User: How does this antibody Fv sit on its target, a type II toxin-antitoxin RelE/ParE family toxin from Streptomycetaceae?

Target: MAVCLSPQAARTLIELPEPAQETVRDILNIAGHSPWGWPQWHVGDPEGEDVRAASIGQLSVVYVINRLTQHLSVLDIIWIG

Starting design: VH: EVQLEQSGAELMKPGASVKISCKATGYSRGIALMEWIKQRPGHSLEWIGEILPEYGDTYYNEKVKGKVTFTADASSNTAYMQLSSLTSEDSAVYYCARRDPDGNYWGQGTTLTVSS VL: DIELTQSPATLSVTPGDSVSLSCRASQSVGNYLHWYQQKSHESPRLLIKYASQSMSGIPSRFSGSGSGTDFTLSINSVETEDFGVYFCQQSYGSTPTFGGGTKLDIK

Backbone model:
Amino acid sequence: MAVCLSPQAARTLIELPEPAQETVRDILNIAGHSPWGWPQWHVGDPEGEDVRAASIGQLSVVYVINRLTQHLSVLDIIWIG
Amino acid sequence: EVQLEQSGAELMKPGASVKISCKATGYSRGIALMEWIKQRPGHSLEWIGEILPEYGDTYYNEKVKGKVTFTADASSNTAYMQLSSLTSEDSAVYYCARRDPDGNYWGQGTTLTVSS
Amino acid sequence: DIELTQSPATLSVTPGDSVSLSCRASQSVGNYLHWYQQKSHESPRLLIKYASQSMSGIPSRFSGSGSGTDFTLSINSVETEDFGVYFCQQSYGSTPTFGGGTKLDIK
């Protein structure tokens, strides 16, 4: 599934240290192959099944699955440092 | 250190299209945004938009939607900006700029003159 | 779009003078305010990012301050190489915008 980033997520990404950028690449590659493989962003939200939070270490990527266009839209990248 | 080299000056007639290139050379690691900036004589700098070449995402200033198209060729480390339906208002110096974890780098500028 | 108003439009100074350049935003931009220098026939050069963070290689006589809507670029003891135009830029909004610039001229 193809990946696109919001302007906010793109600007966050380019400010991350290079190792954290590599982790984001890994997360998005995995999510592209298994879109629903990561937990829901808000567990138990019946309207949020397609909103996922992928986390490795101190890095989280929040994305939305668009079933019609077959895209993952990255909403936010959260880095706790 | 990254250096950005832009294509040369262009003299164009109204209604034409032009494609300006911006080639990155030198060592750079990491994911980068490539920005495009317009500067008309007697005016400030104007952000046209940016491209994230790694993922192909493009972001445009609303004021230039339909006028401008960004592309990138990762194999040659080159970004492109195409301007269509040229008018005298498009006469300006156009800069590309790169932002990445290491810094902020600017091309030398490309002068576009649109005259009948 | 967030509008940035720079003042004064032109400053005429003698080398050795200290100056302050003002940038005011139409709404809060937090610390997402950056300062560029553009000398005649050159590309812009980033001096200060995030209101007060000097870029590597920028002389210590340049400093930035402010937050929210009011920002200042200070040049302590202007040198002849400092003449040119100074722009502020905000990156808080989805569309970055630049101020109109302050021209620093020799008196």
């Amino acid at each position: 599934m193809a990946v696109c980033l919001s302007p906010q997520a793109a600007r966050t990404l380019i400010e991350l240290p290079e190792p954290a950028q590599e982790t984001v690449r890994d997360i998005l590659n995995i999510a592209g192959h298994s879109p629903w493989g990561w937990p829901q962003w808000h567990v138990g939200d019946p309207e949020g099944e397609d909103v996922r939070a992928a986390s490795i270490g101190q890095l989280s990527v929040v994305y939305v699955i668009n079933r019609l266009t077959q895209h993952l839209s990255v909403l936010d990248i959260i880095w706790i440092g | 250190e990254v250096q950005l080299e832009q294509s040369g000056a262009e003299l164009m007639k109204p209604g034409a299209s032009v494609k300006i290139s911006c080639k990155a050379t030198g060592y750079s690691r990491g994911i980068a945004l490539m920005e495009w900036i317009k500067q008309r004589p007697g005016h400030s700098l104007e952000w046209i938009g940016e491209i994230l070449p790694e993922y192909g995402d493009t972001y445009y200033n609303e004021k230039v939607k339909g006028k401008v198209t960004f592309t990138a060729d990762a194999s040659s480390n080159t970004a492109y900006m195409q301007l269509s339906s040229l008018t005298s208002e498009d006469s300006a110096v156009y800069y590309c700029a790169r932002r990445d974890p290491d810094g902020n780098y600017w091309g030398q500028g490309t002068t576009l003159t649109v005259s009948s | 779009d967030i509008e940035l108003t720079q003042s004064p439009a032109t400053l005429s100074v003698t080398p050795g003078d200290s100056v302050s350049l003002s940038c005011r935003a139409s709404q809060s931009v937090g610390n997402y305010l950056h300062w560029y220098q553009q000398k005649s026939h050159e590309s812009p050069r980033l001096l200060i990012k995030y209101a007060s963070q000097s870029m590597s290689g920028i002389p210590s006589r340049f400093s930035g301050s402010g937050s929210g809507t009011d920002f200042t670029l200070s040049i302590n003891s202007v040198e002849t190489e400092d003449f040119g135009v100074y722009f502020c830029q905000q990156s808080y909004g989805s569309t970055p915008t630049f101020g109109g610039g302050t021209k620093l001229d020799i008196k």

Advisor: The structures and rankings here are all predictions, with no measured affinities behind them. HC and LC mark the binder's heavy and light chains, each numbered sequentially; residues without a chain label are the target's.

CDR-H2 lies along the strand around L5, and CDR-H1 rests on helical residues including L13, I14 and Q21. R11 sits between the two antibody chains, meeting HC E50 and the CDR-L3 backbone.

User: What does HC D100T do in CDR-H3?

Advisor: HC D100 only grazes I14. With threonine the design ranks far lower and has no reliable pose. So slight a contact doesn't explain this, though the aspartate may support the loop's shape.

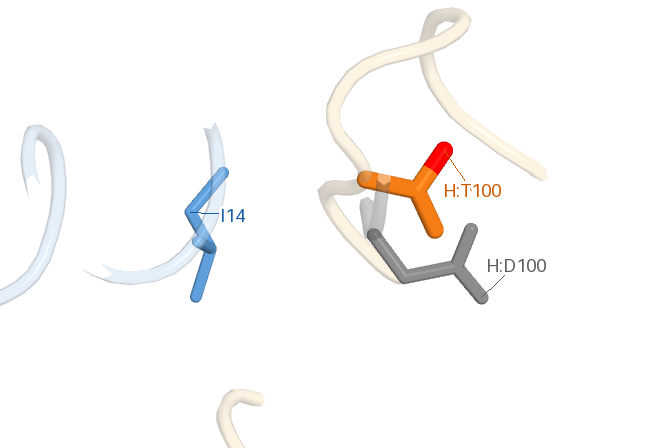
HC D100T is overlaid on the earlier pose near I14, with the old side chain gray, the new one orange and target residues blue. In every panel, a dashed line is a polar contact in that particular model; some don't hold up in repeat predictions, and the text doesn't count them.

User: What about HC L33I/L52G?

Advisor: HC L33 in CDR-H1 lies against R11 and I14, and HC L52 in CDR-H2 against L5 and A10. The predicted effect is strongly negative, leaving the binder's placement uncertain. Reshaping one leucine and removing the other probably loosens the packing, but their shares can't be separated.

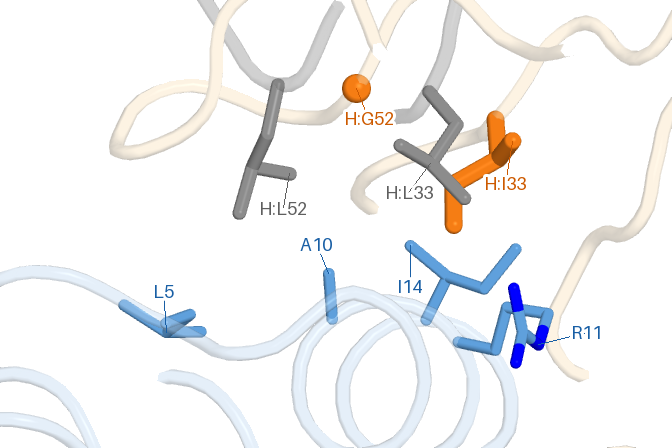
HC L33I/L52G is shown with L5, A10, R11 and I14.

User: And HC Y55N?

Advisor: This CDR-H2 tyrosine rests on L5 and L28. The variant ranks much lower, and no dependable complex emerges. Asparagine is probably too small and polar to cover those leucines.

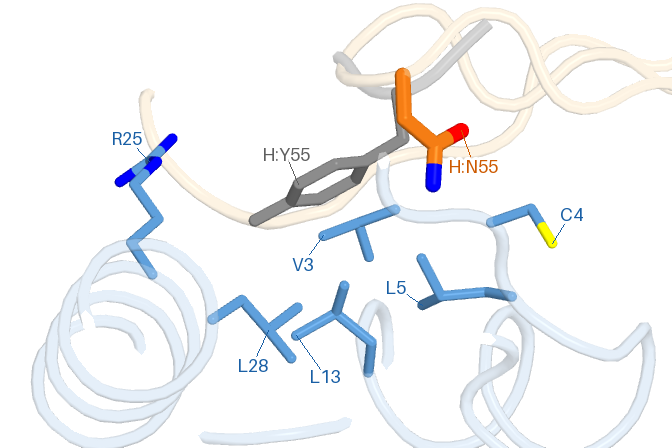
HC Y55N is laid onto the earlier pose near L5, L13, R25 and L28.

User: Suppose that position takes aspartate, in HC Y55D/R99P?

Advisor: Besides the tyrosine, this replaces HC R99 in CDR-H3, which touches I14 and lies near the like-charged R11. The pair ranks far lower, with no trustworthy pose. A charge facing leucines could be responsible, as could proline's constraint on the loop.

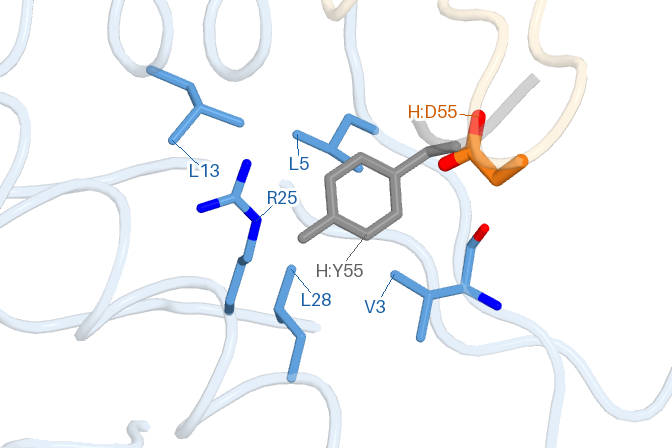
HC Y55D is overlaid on the earlier pose beside L5, L13, R25 and L28.

User: What does HC R99A do alone?

Advisor: It removes both the positive charge near R11 and the long side chain against I14. The predicted effect is large and negative, and new contacts can't be assigned. The arginine's packing or structural role may outweigh any repulsion.

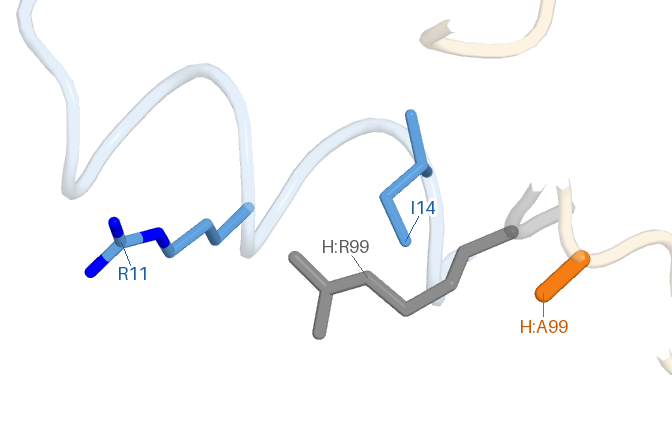
HC R99A appears on the earlier pose with R11 and I14.

User: How does HC L33V/L52F fare?

Advisor: These are again the leucines covering L5, A10, R11 and I14. This step ranks much lower and yields no settled pose. Valine may fall short, or phenylalanine may crowd the surface near A10; neither is tested alone.

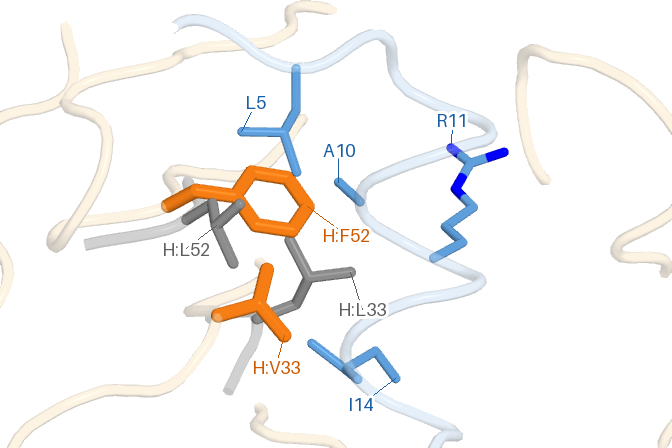
HC L33V/L52F is laid onto the earlier pose among L5, A10, R11 and I14.

User: And HC L33G by itself?

Advisor: Glycine takes away the side chain that meets R11 and I14. The design ranks far lower and can't be placed reliably. This single edit suggests the leucine matters, through its packing or by keeping the loop less flexible.

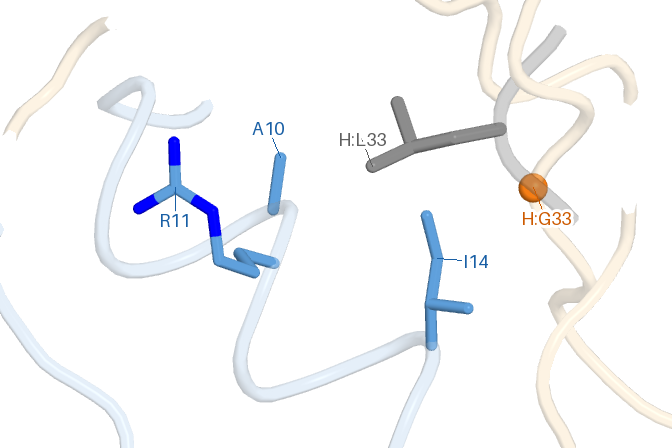
HC L33G is shown beside A10, R11 and I14.

User: What happens with HC D57W?

Advisor: HC D57 in CDR-H2 touches C4 and L5 and hydrogen-bonds to the L5 backbone. The predicted effect is sharply negative, with the pose unresolved. Tryptophan likely loses that bond while adding bulk against the strand.

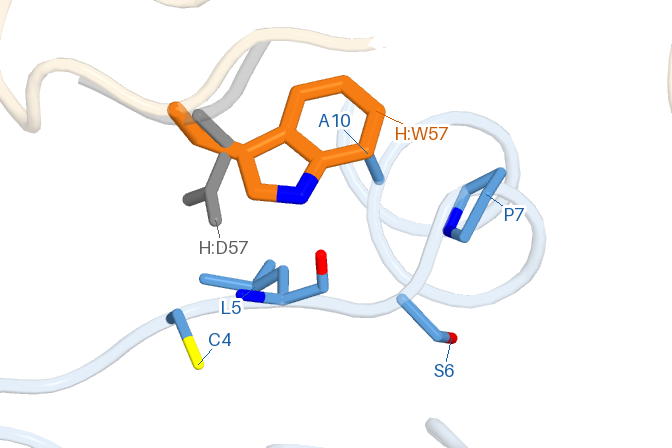
HC D57W is overlaid on the earlier pose near C4, L5, S6 and P7.

User: What about a hydrophobic residue in CDR-H3, with HC R99I?

Advisor: The arginine against I14 and near R11 gives way to a shorter, branched side chain. This ranks far lower, without a credible pose. Taken with alanine, it suggests that hydrophobicity can't replace arginine's reach or polar end.

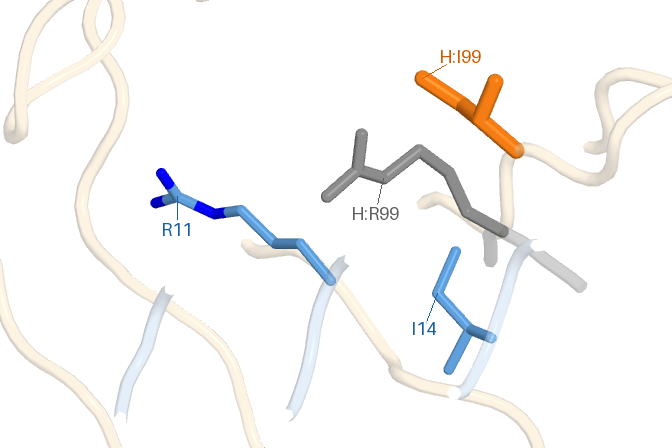
HC R99I is set on the earlier pose next to R11 and I14.

User: And HC D100L/LC S94E, across both chains?

Advisor: HC D100 brushes I14, while LC S94 in CDR-L3 hydrogen-bonds to R11 through its backbone. The predicted effect is strongly negative, and the arrangement is uncertain. Losing the aspartate may be enough, given the threonine result, but the glutamate's part is unknown.

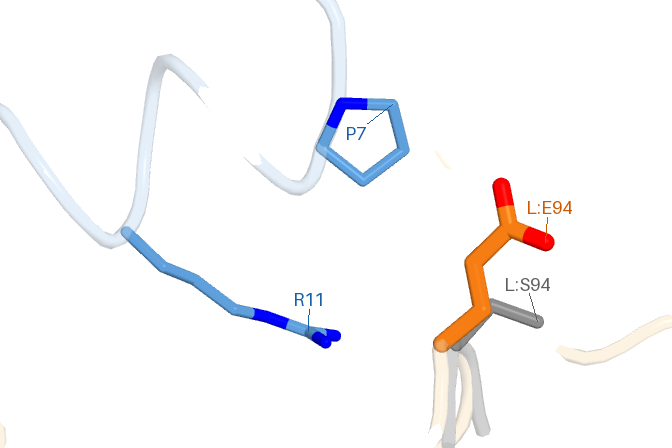
LC S94E is overlaid on the earlier pose with P7 and R11.

User: What does HC I31T/Y59L change?

Advisor: HC I31 in CDR-H1 nestles against L13, Q21 and R25, its backbone bonding to Q21. HC Y59 in CDR-H2 covers S6, P7 and A10 and hydrogen-bonds to the L5 backbone. The variant ranks much lower, with no dependable pose, so the working design is still the starting one. Threonine offers less nonpolar surface and leucine lacks the hydroxyl; either could matter.

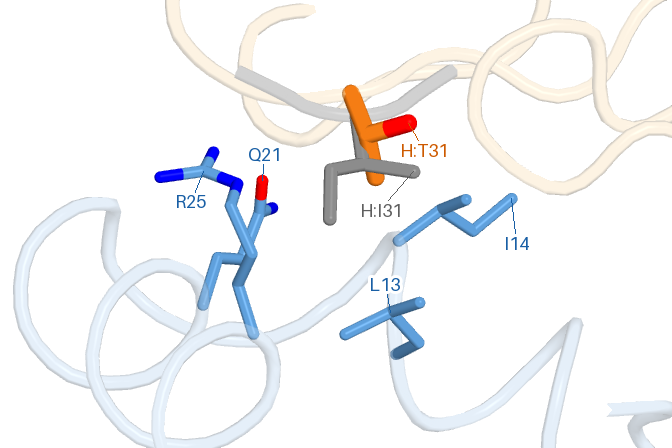
HC I31T is shown among L13, I14, Q21 and R25.

User: How about LC Y50K/G93A?

Advisor: LC Y50 in CDR-L2 hydrogen-bonds to E15, and the backbone of LC G93 in CDR-L3 bonds to R11. The pair ranks higher and becomes the working design. LC K50 forms a salt bridge with E15, LC A93 keeps the backbone bond, and HC P101 now meets Q21. The charge pairing is a plausible reason, though alanine might also steady its loop.

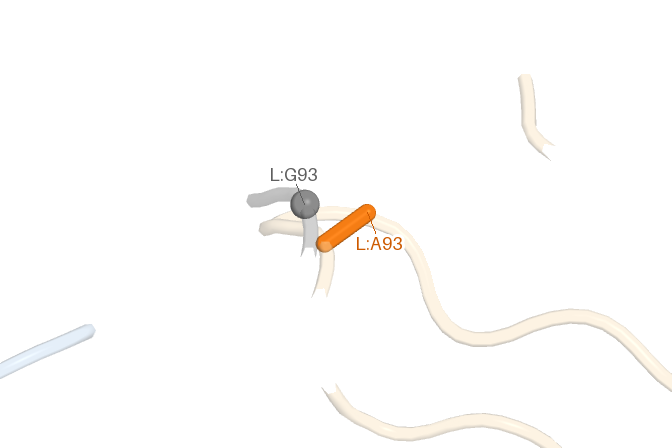
LC G93A is shown with no target residue close enough to be drawn.

User: From there, what does HC L33W do?

Advisor: It puts a large ring system where leucine meets R11 and I14. That ranks far below the working design and gives no reliable placement. Since glycine also ranks much lower, this site seems to need a side chain of about leucine's size.

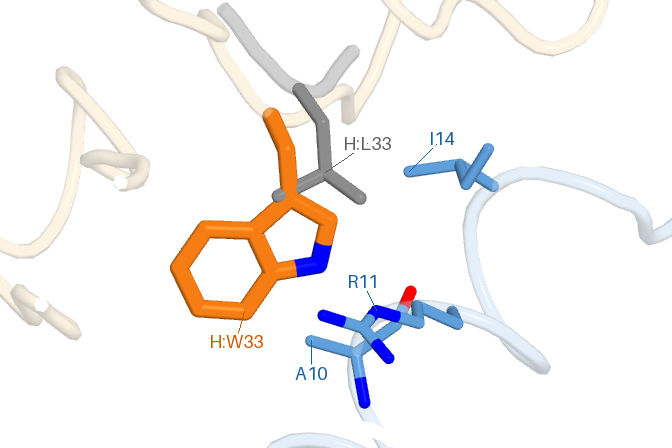
HC L33W is laid onto the earlier pose by A10, R11 and I14.

User: And HC P101R?

Advisor: This CDR-H3 proline rests against Q21. The predicted effect is positive, and the edit is carried forward. HC R101 makes a backbone-to-backbone hydrogen bond with I14, bonds to the E15 backbone, and lies along E15 and P17. Elsewhere, HC Y55 gains contact with L13, while HC L52 loses L5. Unlike proline, arginine has a backbone NH and a long side chain rich in donors, which probably suit the carbonyls exposed at this helix end.

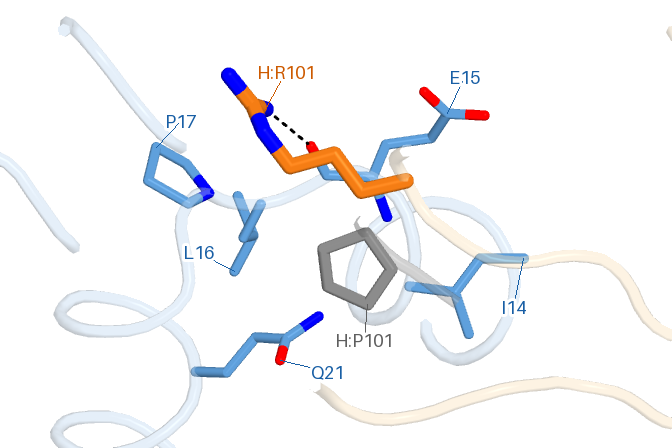
HC P101R is shown with I14, E15, L16, P17 and Q21.

User: What comes of HC E54D/LC S91T?

Advisor: HC E54 in CDR-H2 forms a salt bridge with R25, and LC S91 in CDR-L3 hardly reaches R11. This step ranks higher, so both edits join the working design. HC D54 now only skims R25, and LC T91 remains marginal to R11. HC Y55 picks up R25 as HC I31 loses it, and HC D57 stops packing against C4 and L5. These contacts, mostly losses, don't explain the improvement.

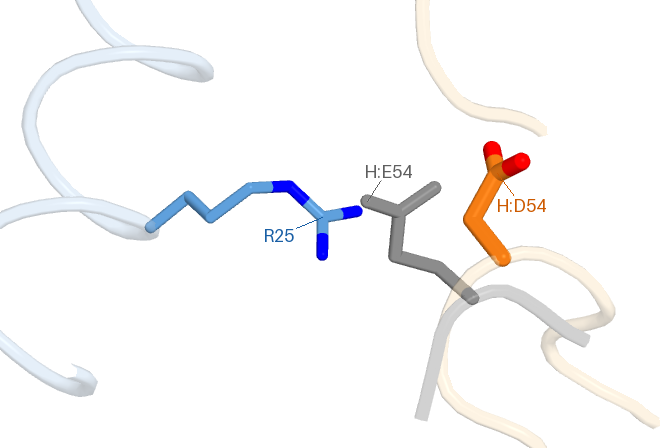
HC E54D is shown beside R25.

User: What about HC E50L?

Advisor: This CDR-H2 glutamate forms a salt bridge with R11. Leucine there ranks far lower, with no convincing pose. It probably leaves R11 without a countercharge, close to the positive HC R99.

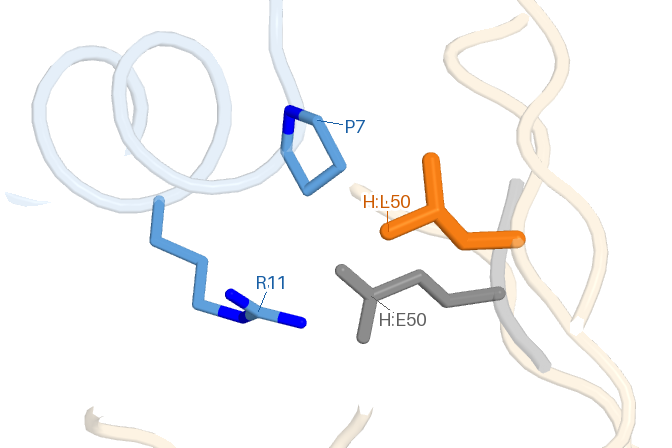
HC E50L is shown with P7 and R11.

User: And HC R29S/LC S94D?

Advisor: In the working design, HC R29 in CDR-H1 lies against E18 and forms a salt bridge with it, while the LC S94 backbone bonds to R11. The ranking is essentially unchanged, and neither edit is kept. HC S29 scarcely reaches E18. LC D94 retains the R11 bond and touches P7, and the backbones of LC T91, LC Y92 and LC A93 gain hydrogen bonds to Q8. These gains may offset the lost bridge, or neither change may matter much.

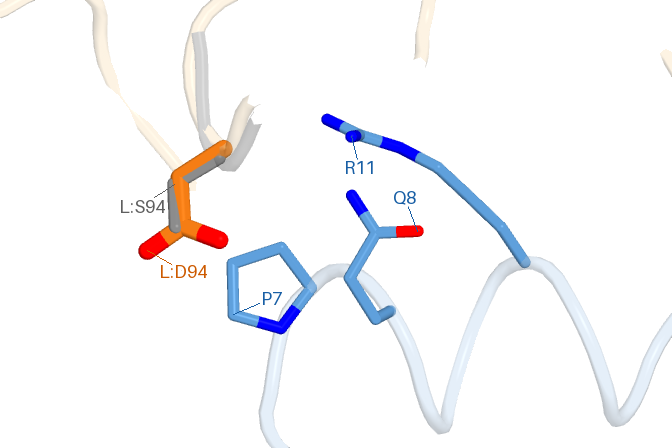
LC S94D is shown near P7, Q8 and R11.

User: Which design ranks highest overall?

Advisor: The one carrying HC E54D/P101R and LC Y50K/S91T/G93A. It ranks far higher than the start, and its predicted interface is moderately confident.

Final design: VH: EVQLEQSGAELMKPGASVKISCKATGYSRGIALMEWIKQRPGHSLEWIGEILPDYGDTYYNEKVKGKVTFTADASSNTAYMQLSSLTSEDSAVYYCARRDRDGNYWGQGTTLTVSS VL: DIELTQSPATLSVTPGDSVSLSCRASQSVGNYLHWYQQKSHESPRLLIKKASQSMSGIPSRFSGSGSGTDFTLSINSVETEDFGVYFCQQTYASTPTFGGGTKLDIK

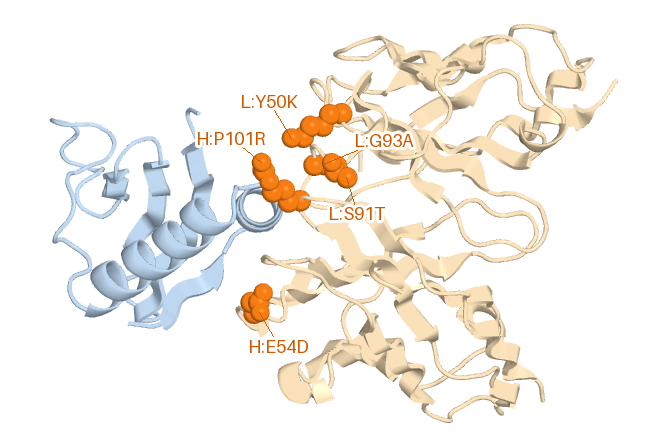
The whole final complex shows the target in pale blue and the binder in pale orange, with side chains that differ from the start as orange spheres.

User: So what does this target want from a binder?

Advisor: The predictions favor an acid at HC 50 facing R11, supported by the CDR-L3 backbone, and a leucine at HC 33 against R11 and I14. Around L5, they favor the aromatic HC Y55 and the small, hydrogen-bonding HC D57. HC I31, HC L52 and HC Y59 add packing, though they are only edited in pairs.

In CDR-H3, they favor keeping HC R99 and HC D100, despite the former's nearby like charge and the latter's slight contact, and placing an arginine at HC 101 to meet the backbone of I14 and E15. A lysine at LC 50 opposite E15 also looks useful, on the evidence of a paired edit. The salt bridges to E18 and R25 appear more negotiable.

They weigh against removing the countercharge to R11, greatly shrinking or enlarging HC L33, putting a small polar residue at HC 55, or adding a bulky ring at HC 57.